User: The target is a bacterial plasmid stabilization protein: MNSAKFDPEAQAEFLSAVMYYEKCQEGLGRRFRLLVESAVQKIVESPFIYRTLKAPFRRYLLPKFPYSIIYSIEPDHIRIIAVAHNKRKPGYWSNRFQNLQKSSDK

The starting nanobody, numbered sequentially along the chain, is: DVQLVESGGGLVQPGGSLRLSCAASESISSYLQIAWYRQGPGEQRELVAVIYMFGRTNYADSVKGRFTISRDNAKNMVYLLMSNLRPEDTAVYYCNRGGSGPWGQGTQVTVSS

The predicted pose of the binder on its target:
């Protein structure tokens, strides 16, 4: 499948990082956003070629920024599990995969 | 699991305008992209326009300056505003999350005098 869906926490991490970089320097948040969007598109195009961590997790290491995209390959889409700063605790996102439930926030 | 349903097609004269609508059955804000494709008679399906999660857009060269893709996340809608239509724009138009199935029925646009 050629689509990517962000977990809620990954979407929040992505937005937060964009906002952080834009506060650091005008235009830097836009550059980060474009790089993540490009990276996710590359993952969708060739999901199996990037580094396998511990199954089922895979990692795309972003150039130029200290971030990684943590993802898994689902039957009908690519699941973006985290937009993870490289200095955060390794595997802090791992419970998202095991315990993620479809929307239950009502 | 989102269903995407196309509407707004019709018959128009060359130079005319149409706005296509893509209605989603649930929130589309978490998807990297939503895009419009078209397939003319006897042709391969081709990308027309794409809108990304945070609003960036891209267009096929053949429609740049004439077509505008937009989205309304609150209404779960994606639109394609088509202006200055030409006979070669005649096609079934589809919206999709990434350019692979499943495809909806699409909406027919016919540009003819």
């Amino acid at each position: 499948m050629n689509s990517a869906k962000f977990d809620p926490e990954a979407q929040a991490e992505f937005l937060s990082a964009v906002m952080y970089y834009e506060k650091c320097q005008e235009g830097l948040g836009r550059r980060f956003r474009l790089l993540v969007e490009s990276a996710v598109q590359k993952i969708v195009e060739s999901p199996f070629i990037y580094r396998t961590l511990k199954a089922p997790f895979r990692r795309y290491l972003l150039p130029k920024f200290p971030y990684s995209i943590i993802y898994s390959i689902e039957p009908d889409h690519i699941r973006i599990i985290a937009v993870a700063h490289n200095k955060r605790k390794p595997g802090y996102w791992s419970n998202r995969f095991q315990n993620l439930q479809k929307s239950s926030d009502k | 699991d989102v269903q995407l349903v196309e509407s707004g097609g019709g018959l128009v004269q060359p130079g005319g305008s149409l706005r296509l609508s893509c209605a989603a059955s649930e929130s589309i804000s978490s998807y990297l992209q939503i895009a419009w494709y078209r397939q003319g008679p006897g042709e391969q399906r081709e990308l027309v326009a794409v809108i990304y999660m945070f609003g960036r857009t891209n267009y096929a060269d053949s429609v740049k300056g004439r077509f505008t893709i937009s989205r309304d996340n609150a209404k779960n809608m994606v639109y394609l505003l088509m202006s200055n239509l030409r006979p070669e724009d005649t096609a079934v138009y589809y919206c999709n999350r990434g350019g692979s199935g499943p495809w909806g029925q699409g909406t027919q646009v016919t540009v003819s005098s």

Reply: All structures and binding effects here are inferred by computation, not measured.

User: Binder Leu32 touches target Phe6, Glu37 and Val40, and shares a backbone hydrogen bond with target Ala4. How does swapping leucine 32 to phenylalanine change affinity?

Reply: It probably leaves it about unchanged, so the starting design remains the template. The ring adds packing against target Ala4 and Gln41, but binder Ser29 loses its hydrogen bond to target Gln11, perhaps cancelling the gain.

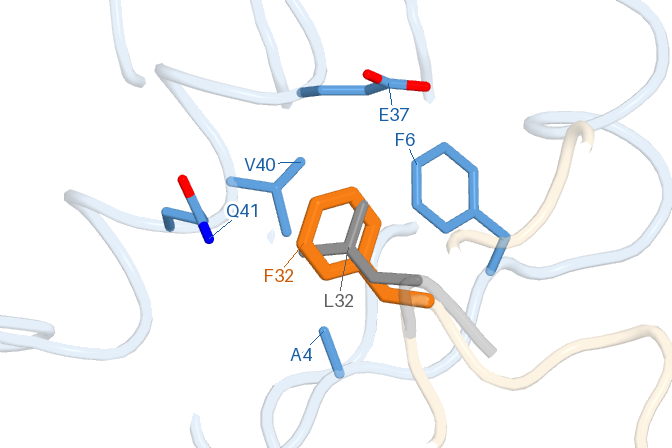
Leucine 32 to phenylalanine, with the old side chain gray, the new one orange, and target Ala4, Phe6, Glu37, Val40 and Gln41 blue. The close-ups each come from a single predicted structure, whose polar contacts are dashed; the discussion ignores those that don't recur across predictions.

User: In CDR2, Phe54 rests against target Phe14, Leu15 and Arg33. Does phenylalanine 54 to leucine make a better binder?

Reply: Yes, it is predicted to bind better and becomes the template. Leucine keeps those partners, and binder Gly101 gains a backbone hydrogen bond to target Asn2. A smaller hydrophobic side chain may fit these helices more comfortably.

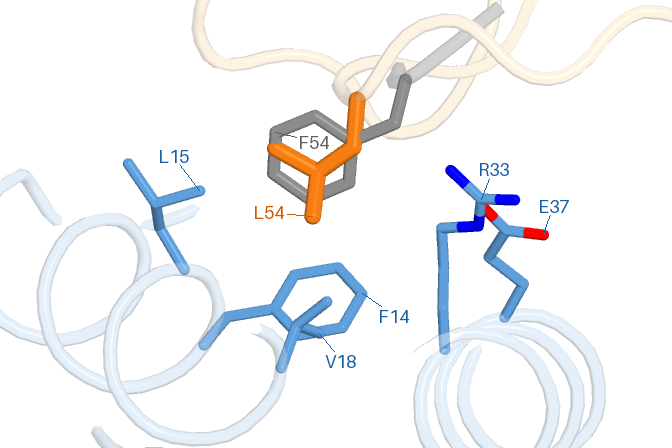
Phenylalanine 54 to leucine, beside target Phe14, Leu15 and Arg33.

User: Binder Arg56 touches target Leu34 and forms a salt bridge with Glu37, while binder Gly98 grazes target Asn2. Should I expect arginine 56 to glycine plus glycine 98 to valine to boost binding?

Reply: No, expect a steep decline. No reliable bound structure emerges. Losing the salt bridge is a plausible cause, but this trial cannot separate the swaps.

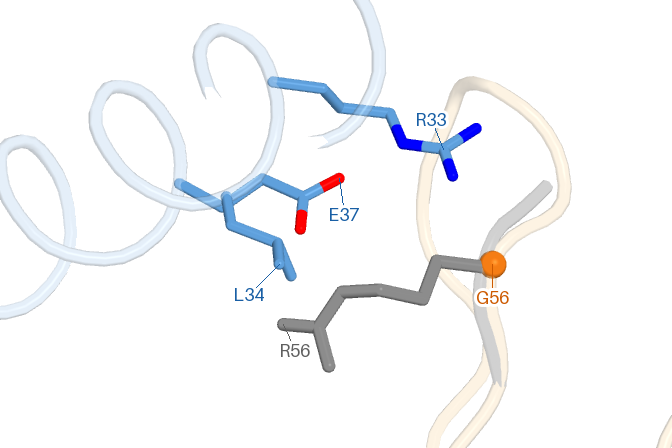
Arginine 56 to glycine, overlaid on the template's pose near target Arg33, Leu34 and Glu37.

User: Assess leucine 32 to tyrosine with glycine 98 to phenylalanine. The leucine sits against target Phe6, Glu37 and Val40, and the glycine just reaches Asn2.

Reply: This variant is likely to lose much of its affinity. It cannot be placed confidently on the target, possibly because one or both rings crowd the interface.

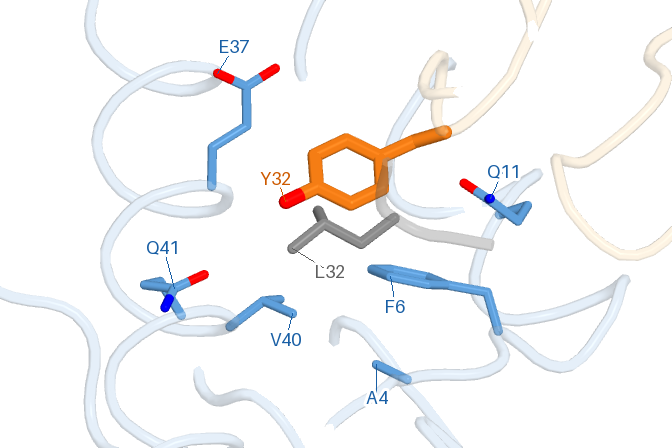
Leucine 32 to tyrosine, among target Ala4, Phe6, Glu37 and Val40.

User: Binder Tyr52 contacts target Glu37, and binder Arg97 contacts target Ser3. Is tyrosine 52 to leucine with arginine 97 to lysine favourable?

Reply: No, it is predicted to be unfavourable. The leucine still meets target Glu37, but the lysine only brushes Asn2 and Ser3. Binder Ser100 gains packing on target Asn2, while binder Gly101 loses its bond there and binder Leu54 leaves target Leu15. Those losses may explain the decline.

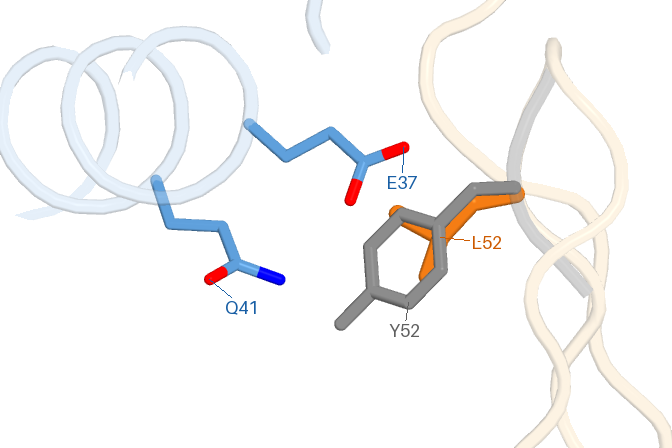
Tyrosine 52 to leucine, near target Glu37 and Gln41.

User: In CDR1, Tyr31 lies against target Lys5. Assess whether tyrosine 31 to glutamine damages binding.

Reply: It does; predicted binding suffers badly. No dependable pose remains. The ring probably gives the lysine's long hydrocarbon stem a broad surface that glutamine cannot supply.

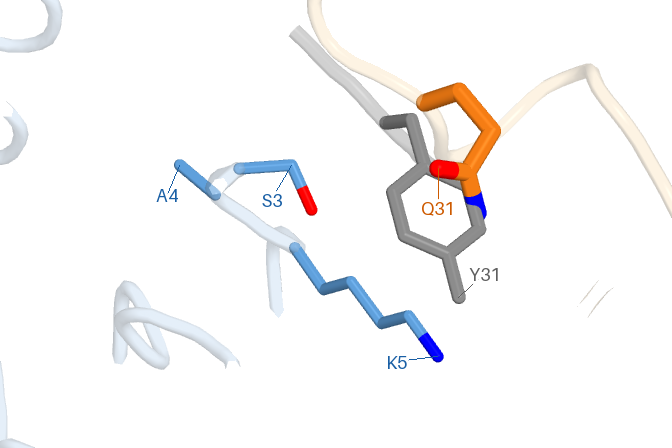
Tyrosine 31 to glutamine, beside target Ser3, Ala4 and Lys5.

User: In CDR2, Met53 touches target Phe6, Gln11 and Phe14. How does methionine 53 to isoleucine change affinity?

Reply: It probably raises it, and the swap joins the template. The partners are unchanged, so contacts alone do not explain the gain. Branched isoleucine may sacrifice less flexibility on settling against this largely aromatic patch.

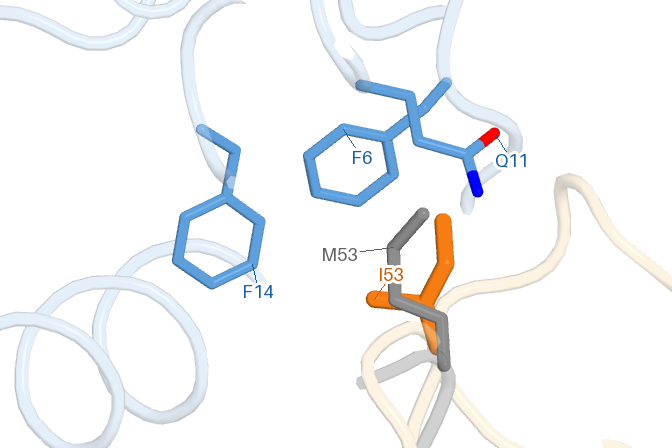
Methionine 53 to isoleucine, against target Phe6, Gln11 and Phe14.

User: In CDR3, Ser100 skims target Asn2. Is the serine 100 to asparagine version better than the template?

Reply: No, they are predicted to be on par, so serine stays. Asparagine makes the same marginal contact, suggesting that either small polar residue serves here.

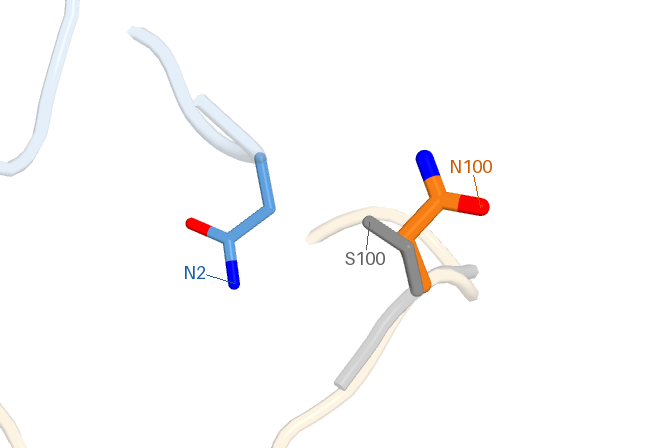
Serine 100 to asparagine, near target Asn2.

User: Binder Leu32 meets target Phe6, Glu37 and Val40. Binder Arg56 pairs with target Glu37 and touches Leu34 and the like-charged Arg33. Should leucine 32 to arginine plus arginine 56 to serine boost binding?

Reply: No, expect a large decline. The model finds no convincing complex. Placing a charge among hydrophobic residues and removing a salt bridge could each contribute.

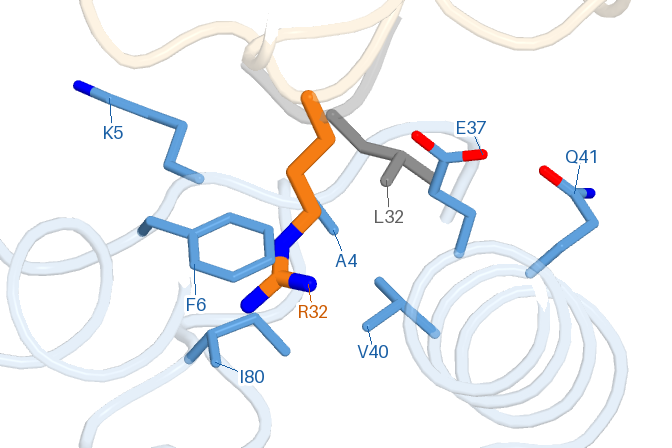
Leucine 32 to arginine, overlaid on the template's pose near target Phe6, Glu37 and Val40.

User: Binder Ser30 and Leu32 form backbone hydrogen bonds with target Phe6 and Ala4, respectively. Would serine 30 to glycine with leucine 32 to phenylalanine gain or lose affinity?

Reply: It is likely to gain, and both swaps enter the template. The backbone bonds persist, the ring adds packing on target Ala4, and binder Glu26 gains a salt bridge to target Lys5. Phenylalanine alone is neutral in the starting design, so glycine may help the loop accommodate it, although the intervening CDR2 swaps could also matter.

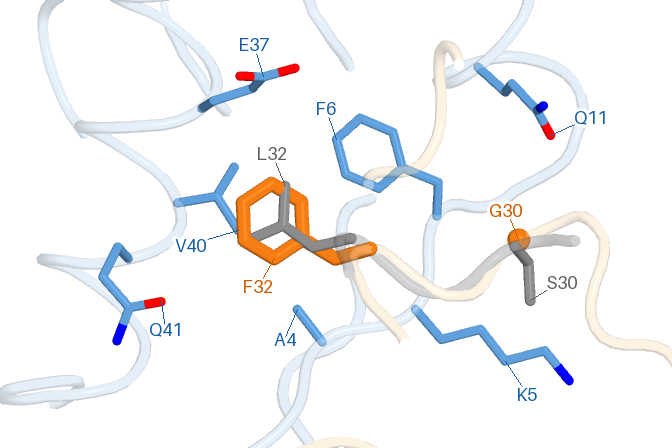
Serine 30 to glycine and leucine 32 to phenylalanine, near target Ala4, Lys5, Phe6 and Val40.

User: Binder Leu54 now touches target Phe14 and Leu15. Is reverting leucine 54 to phenylalanine favourable?

Reply: No, the prediction is strongly unfavourable. The ring keeps target Phe14 but trades Leu15 for Phe6, Arg33 and Glu37. Binder Ser29, Tyr52 and Ile53 lose their respective interactions with target Gln11, Glu37 and Phe14, suggesting that the ring displaces its neighbours.

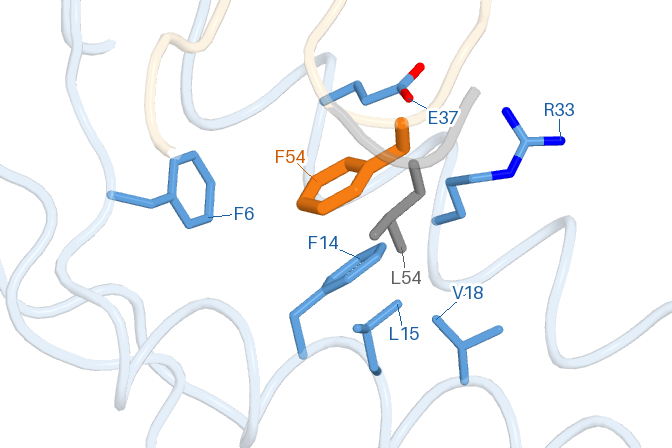
Leucine 54 to phenylalanine, among target Phe6, Phe14, Leu15, Arg33 and Glu37.

User: Binder Arg56 still bridges to target Glu37, and binder Gly98 grazes target Asn2. Does arginine 56 to valine with glycine 98 to histidine damage binding?

Reply: It does; modelled binding suffers. Valine touches only target Arg33, while histidine lies against target Met1, Asn2 and Ser3. That added packing apparently fails to repay the lost salt bridge, though neither swap is isolated.

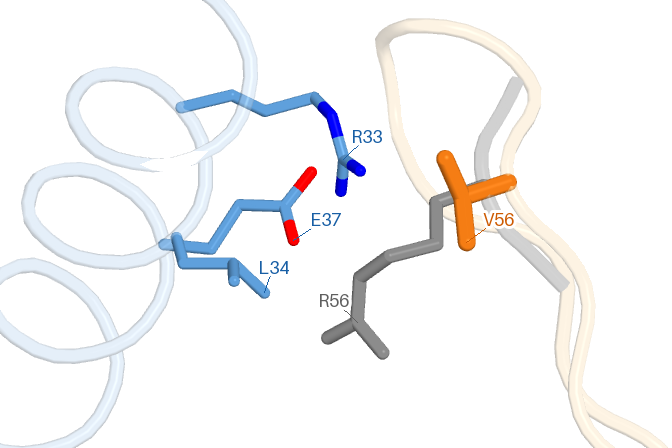
Arginine 56 to valine, near target Arg33, Leu34 and Glu37.

User: Binder Phe32 nestles among target Ala4, Phe6, Glu37 and Val40, and binder Arg97 touches target Ser3. How does phenylalanine 32 to tyrosine with arginine 97 to lysine change affinity?

Reply: It probably lowers it sharply. Tyrosine adds a hydrogen bond to the backbone of target Glu37 and lysine forms one with Ser3, but binder Tyr52 loses target Glu37. Burying the hydroxyl may cost more than its bond returns, though the swaps are confounded here.

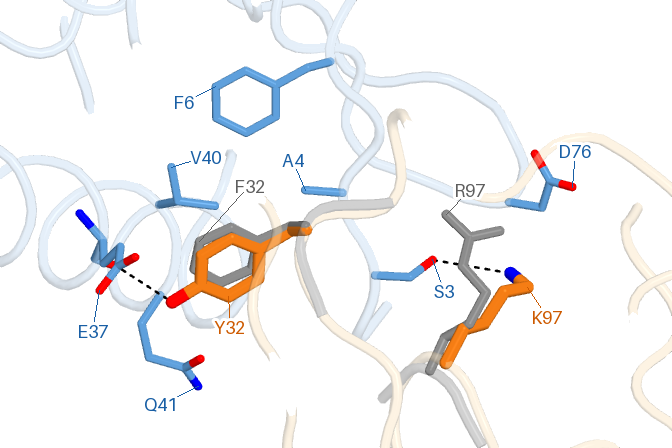
Phenylalanine 32 to tyrosine and arginine 97 to lysine, near target Ser3, Phe6, Glu37 and Val40.

User: The template's Tyr52 leans on target Glu37. Does tyrosine 52 to lysine give a better binder?

Reply: No, the two are computed to be on par, and tyrosine stays. Lysine packs against target Glu37, as binder Arg56 now does too, but no new salt bridge forms. Packing may matter more than charge here.

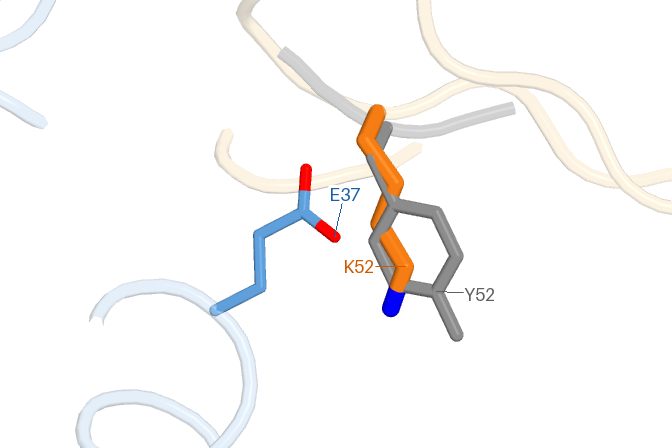
Tyrosine 52 to lysine, beside target Glu37.

User: With binder Arg97 resting on target Ser3, should I expect a boost from arginine 97 to lysine alone?

Reply: No, expect essentially no change; the template keeps arginine. Lysine only skims target Asn2 and Ser3, so this contact seems to matter little. That points to tyrosine at binder position 32 as the main liability in that earlier pair and, less directly, to leucine at 52 in the other.

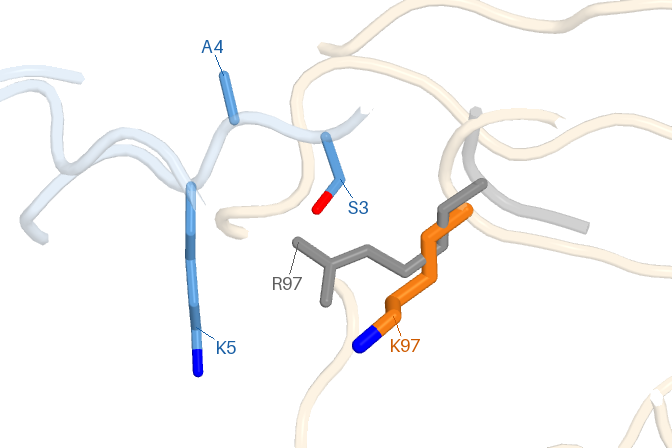
Arginine 97 to lysine, near target Ser3, Ala4 and Lys5.

User: Binder Ser27 brushes target Lys5, and binder Arg56 engages target Arg33, Leu34 and Glu37. Assess serine 27 to phenylalanine with arginine 56 to threonine.

Reply: It is likely to lose affinity. Phenylalanine reaches target Lys106, and threonine hydrogen-bonds to target Arg33 and Glu37. Those bonds may be a poor substitute for the salt bridge, but the ring could share the blame.

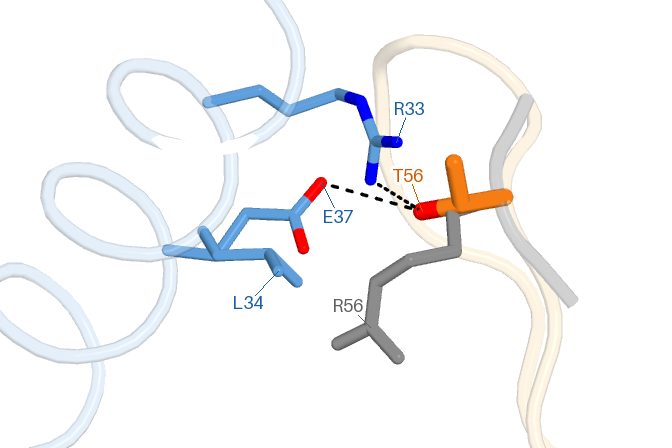
Arginine 56 to threonine, beside target Arg33, Leu34 and Glu37.

User: Binder Gly30 bonds to the backbone of target Phe6, and binder Leu54 touches target Phe14 and Leu15. Is glycine 30 to threonine with leucine 54 to phenylalanine favourable?

Reply: No, it is predicted to be very unfavourable. The backbone bond holds, the ring adds target Phe6 and Gln11, and binder Arg97 gains a salt bridge to target Asp76. However, binder Tyr52, Ile53 and Arg56 lose packing on target Glu37, Phe14 and Arg33, respectively. This resembles the disruption from phenylalanine alone, leaving threonine's role unclear.

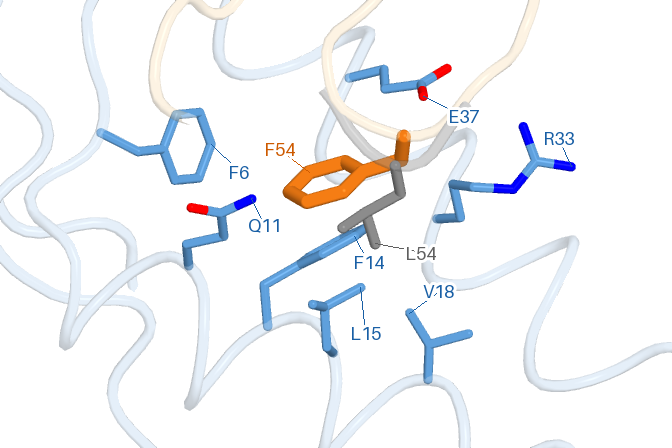
Leucine 54 to phenylalanine, among target Phe6, Gln11, Phe14 and Leu15.

User: Binder Tyr52 touches target Glu37, and binder Ile53 covers target Phe6, Gln11 and Phe14. Does tyrosine 52 to arginine with isoleucine 53 to alanine damage binding?

Reply: It does; predicted binding falls greatly. Arginine forms a salt bridge with target Glu37, but alanine reaches only Phe6. Binder Glu26 also loses its bridge to target Lys5, and binder Arg56 its packing on target Arg33. Uncovering the aromatic patch is a plausible cause, though neither swap is tested alone.

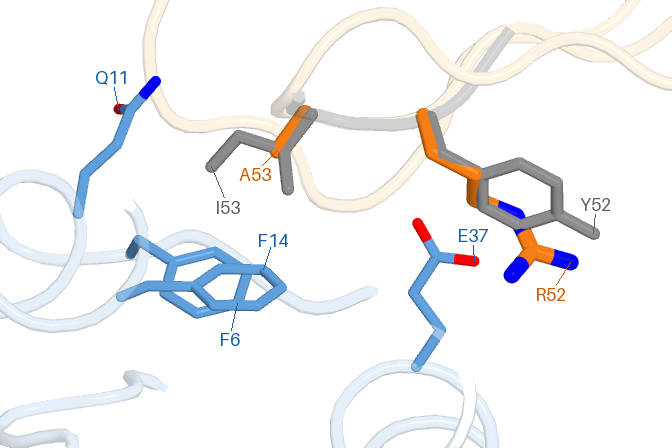
Tyrosine 52 to arginine and isoleucine 53 to alanine, near target Phe6, Gln11, Phe14 and Glu37.

User: Which design is best overall?

Reply: The template carrying serine 30 to glycine, leucine 32 to phenylalanine, methionine 53 to isoleucine and phenylalanine 54 to leucine. It is predicted to bind far better than the start, with a confidently modelled interface: DVQLVESGGGLVQPGGSLRLSCAASESISGYFQIAWYRQGPGEQRELVAVIYILGRTNYADSVKGRFTISRDNAKNMVYLLMSNLRPEDTAVYYCNRGGSGPWGQGTQVTVSS

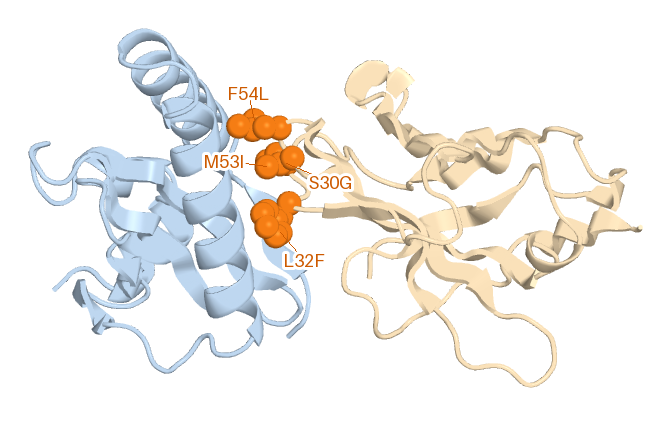
The final complex, with the target pale blue, the binder pale orange and side chains differing from the start as orange spheres.

User: What does this target want from a binder?

Reply: The predictions favour a CDR1 that pairs with the target's strand, with binder Gly30 and Phe32 making backbone bonds to target Phe6 and Ala4. They favour an aromatic residue at binder position 31 against target Lys5, and a nonpolar one at 32 against target Phe6 and Val40.

In CDR2, they favour branched hydrophobic residues: isoleucine at 53 over target Phe6 and Phe14, and leucine at 54 over target Phe14 and Leu15. Binder Arg56 appears worth keeping for its salt bridge to target Glu37, although every trial removing it includes another swap. Binder positions 52 and 97 tolerate lysine, and 100 tolerates asparagine.

On the binder, the predictions disfavour glutamine at 31 and phenylalanine at 54. Paired swaps also caution against tyrosine or arginine at 32, leucine at 52, alanine at 53 and larger residues at 98. Extra contacts are not expected to help when they dislodge neighbouring ones.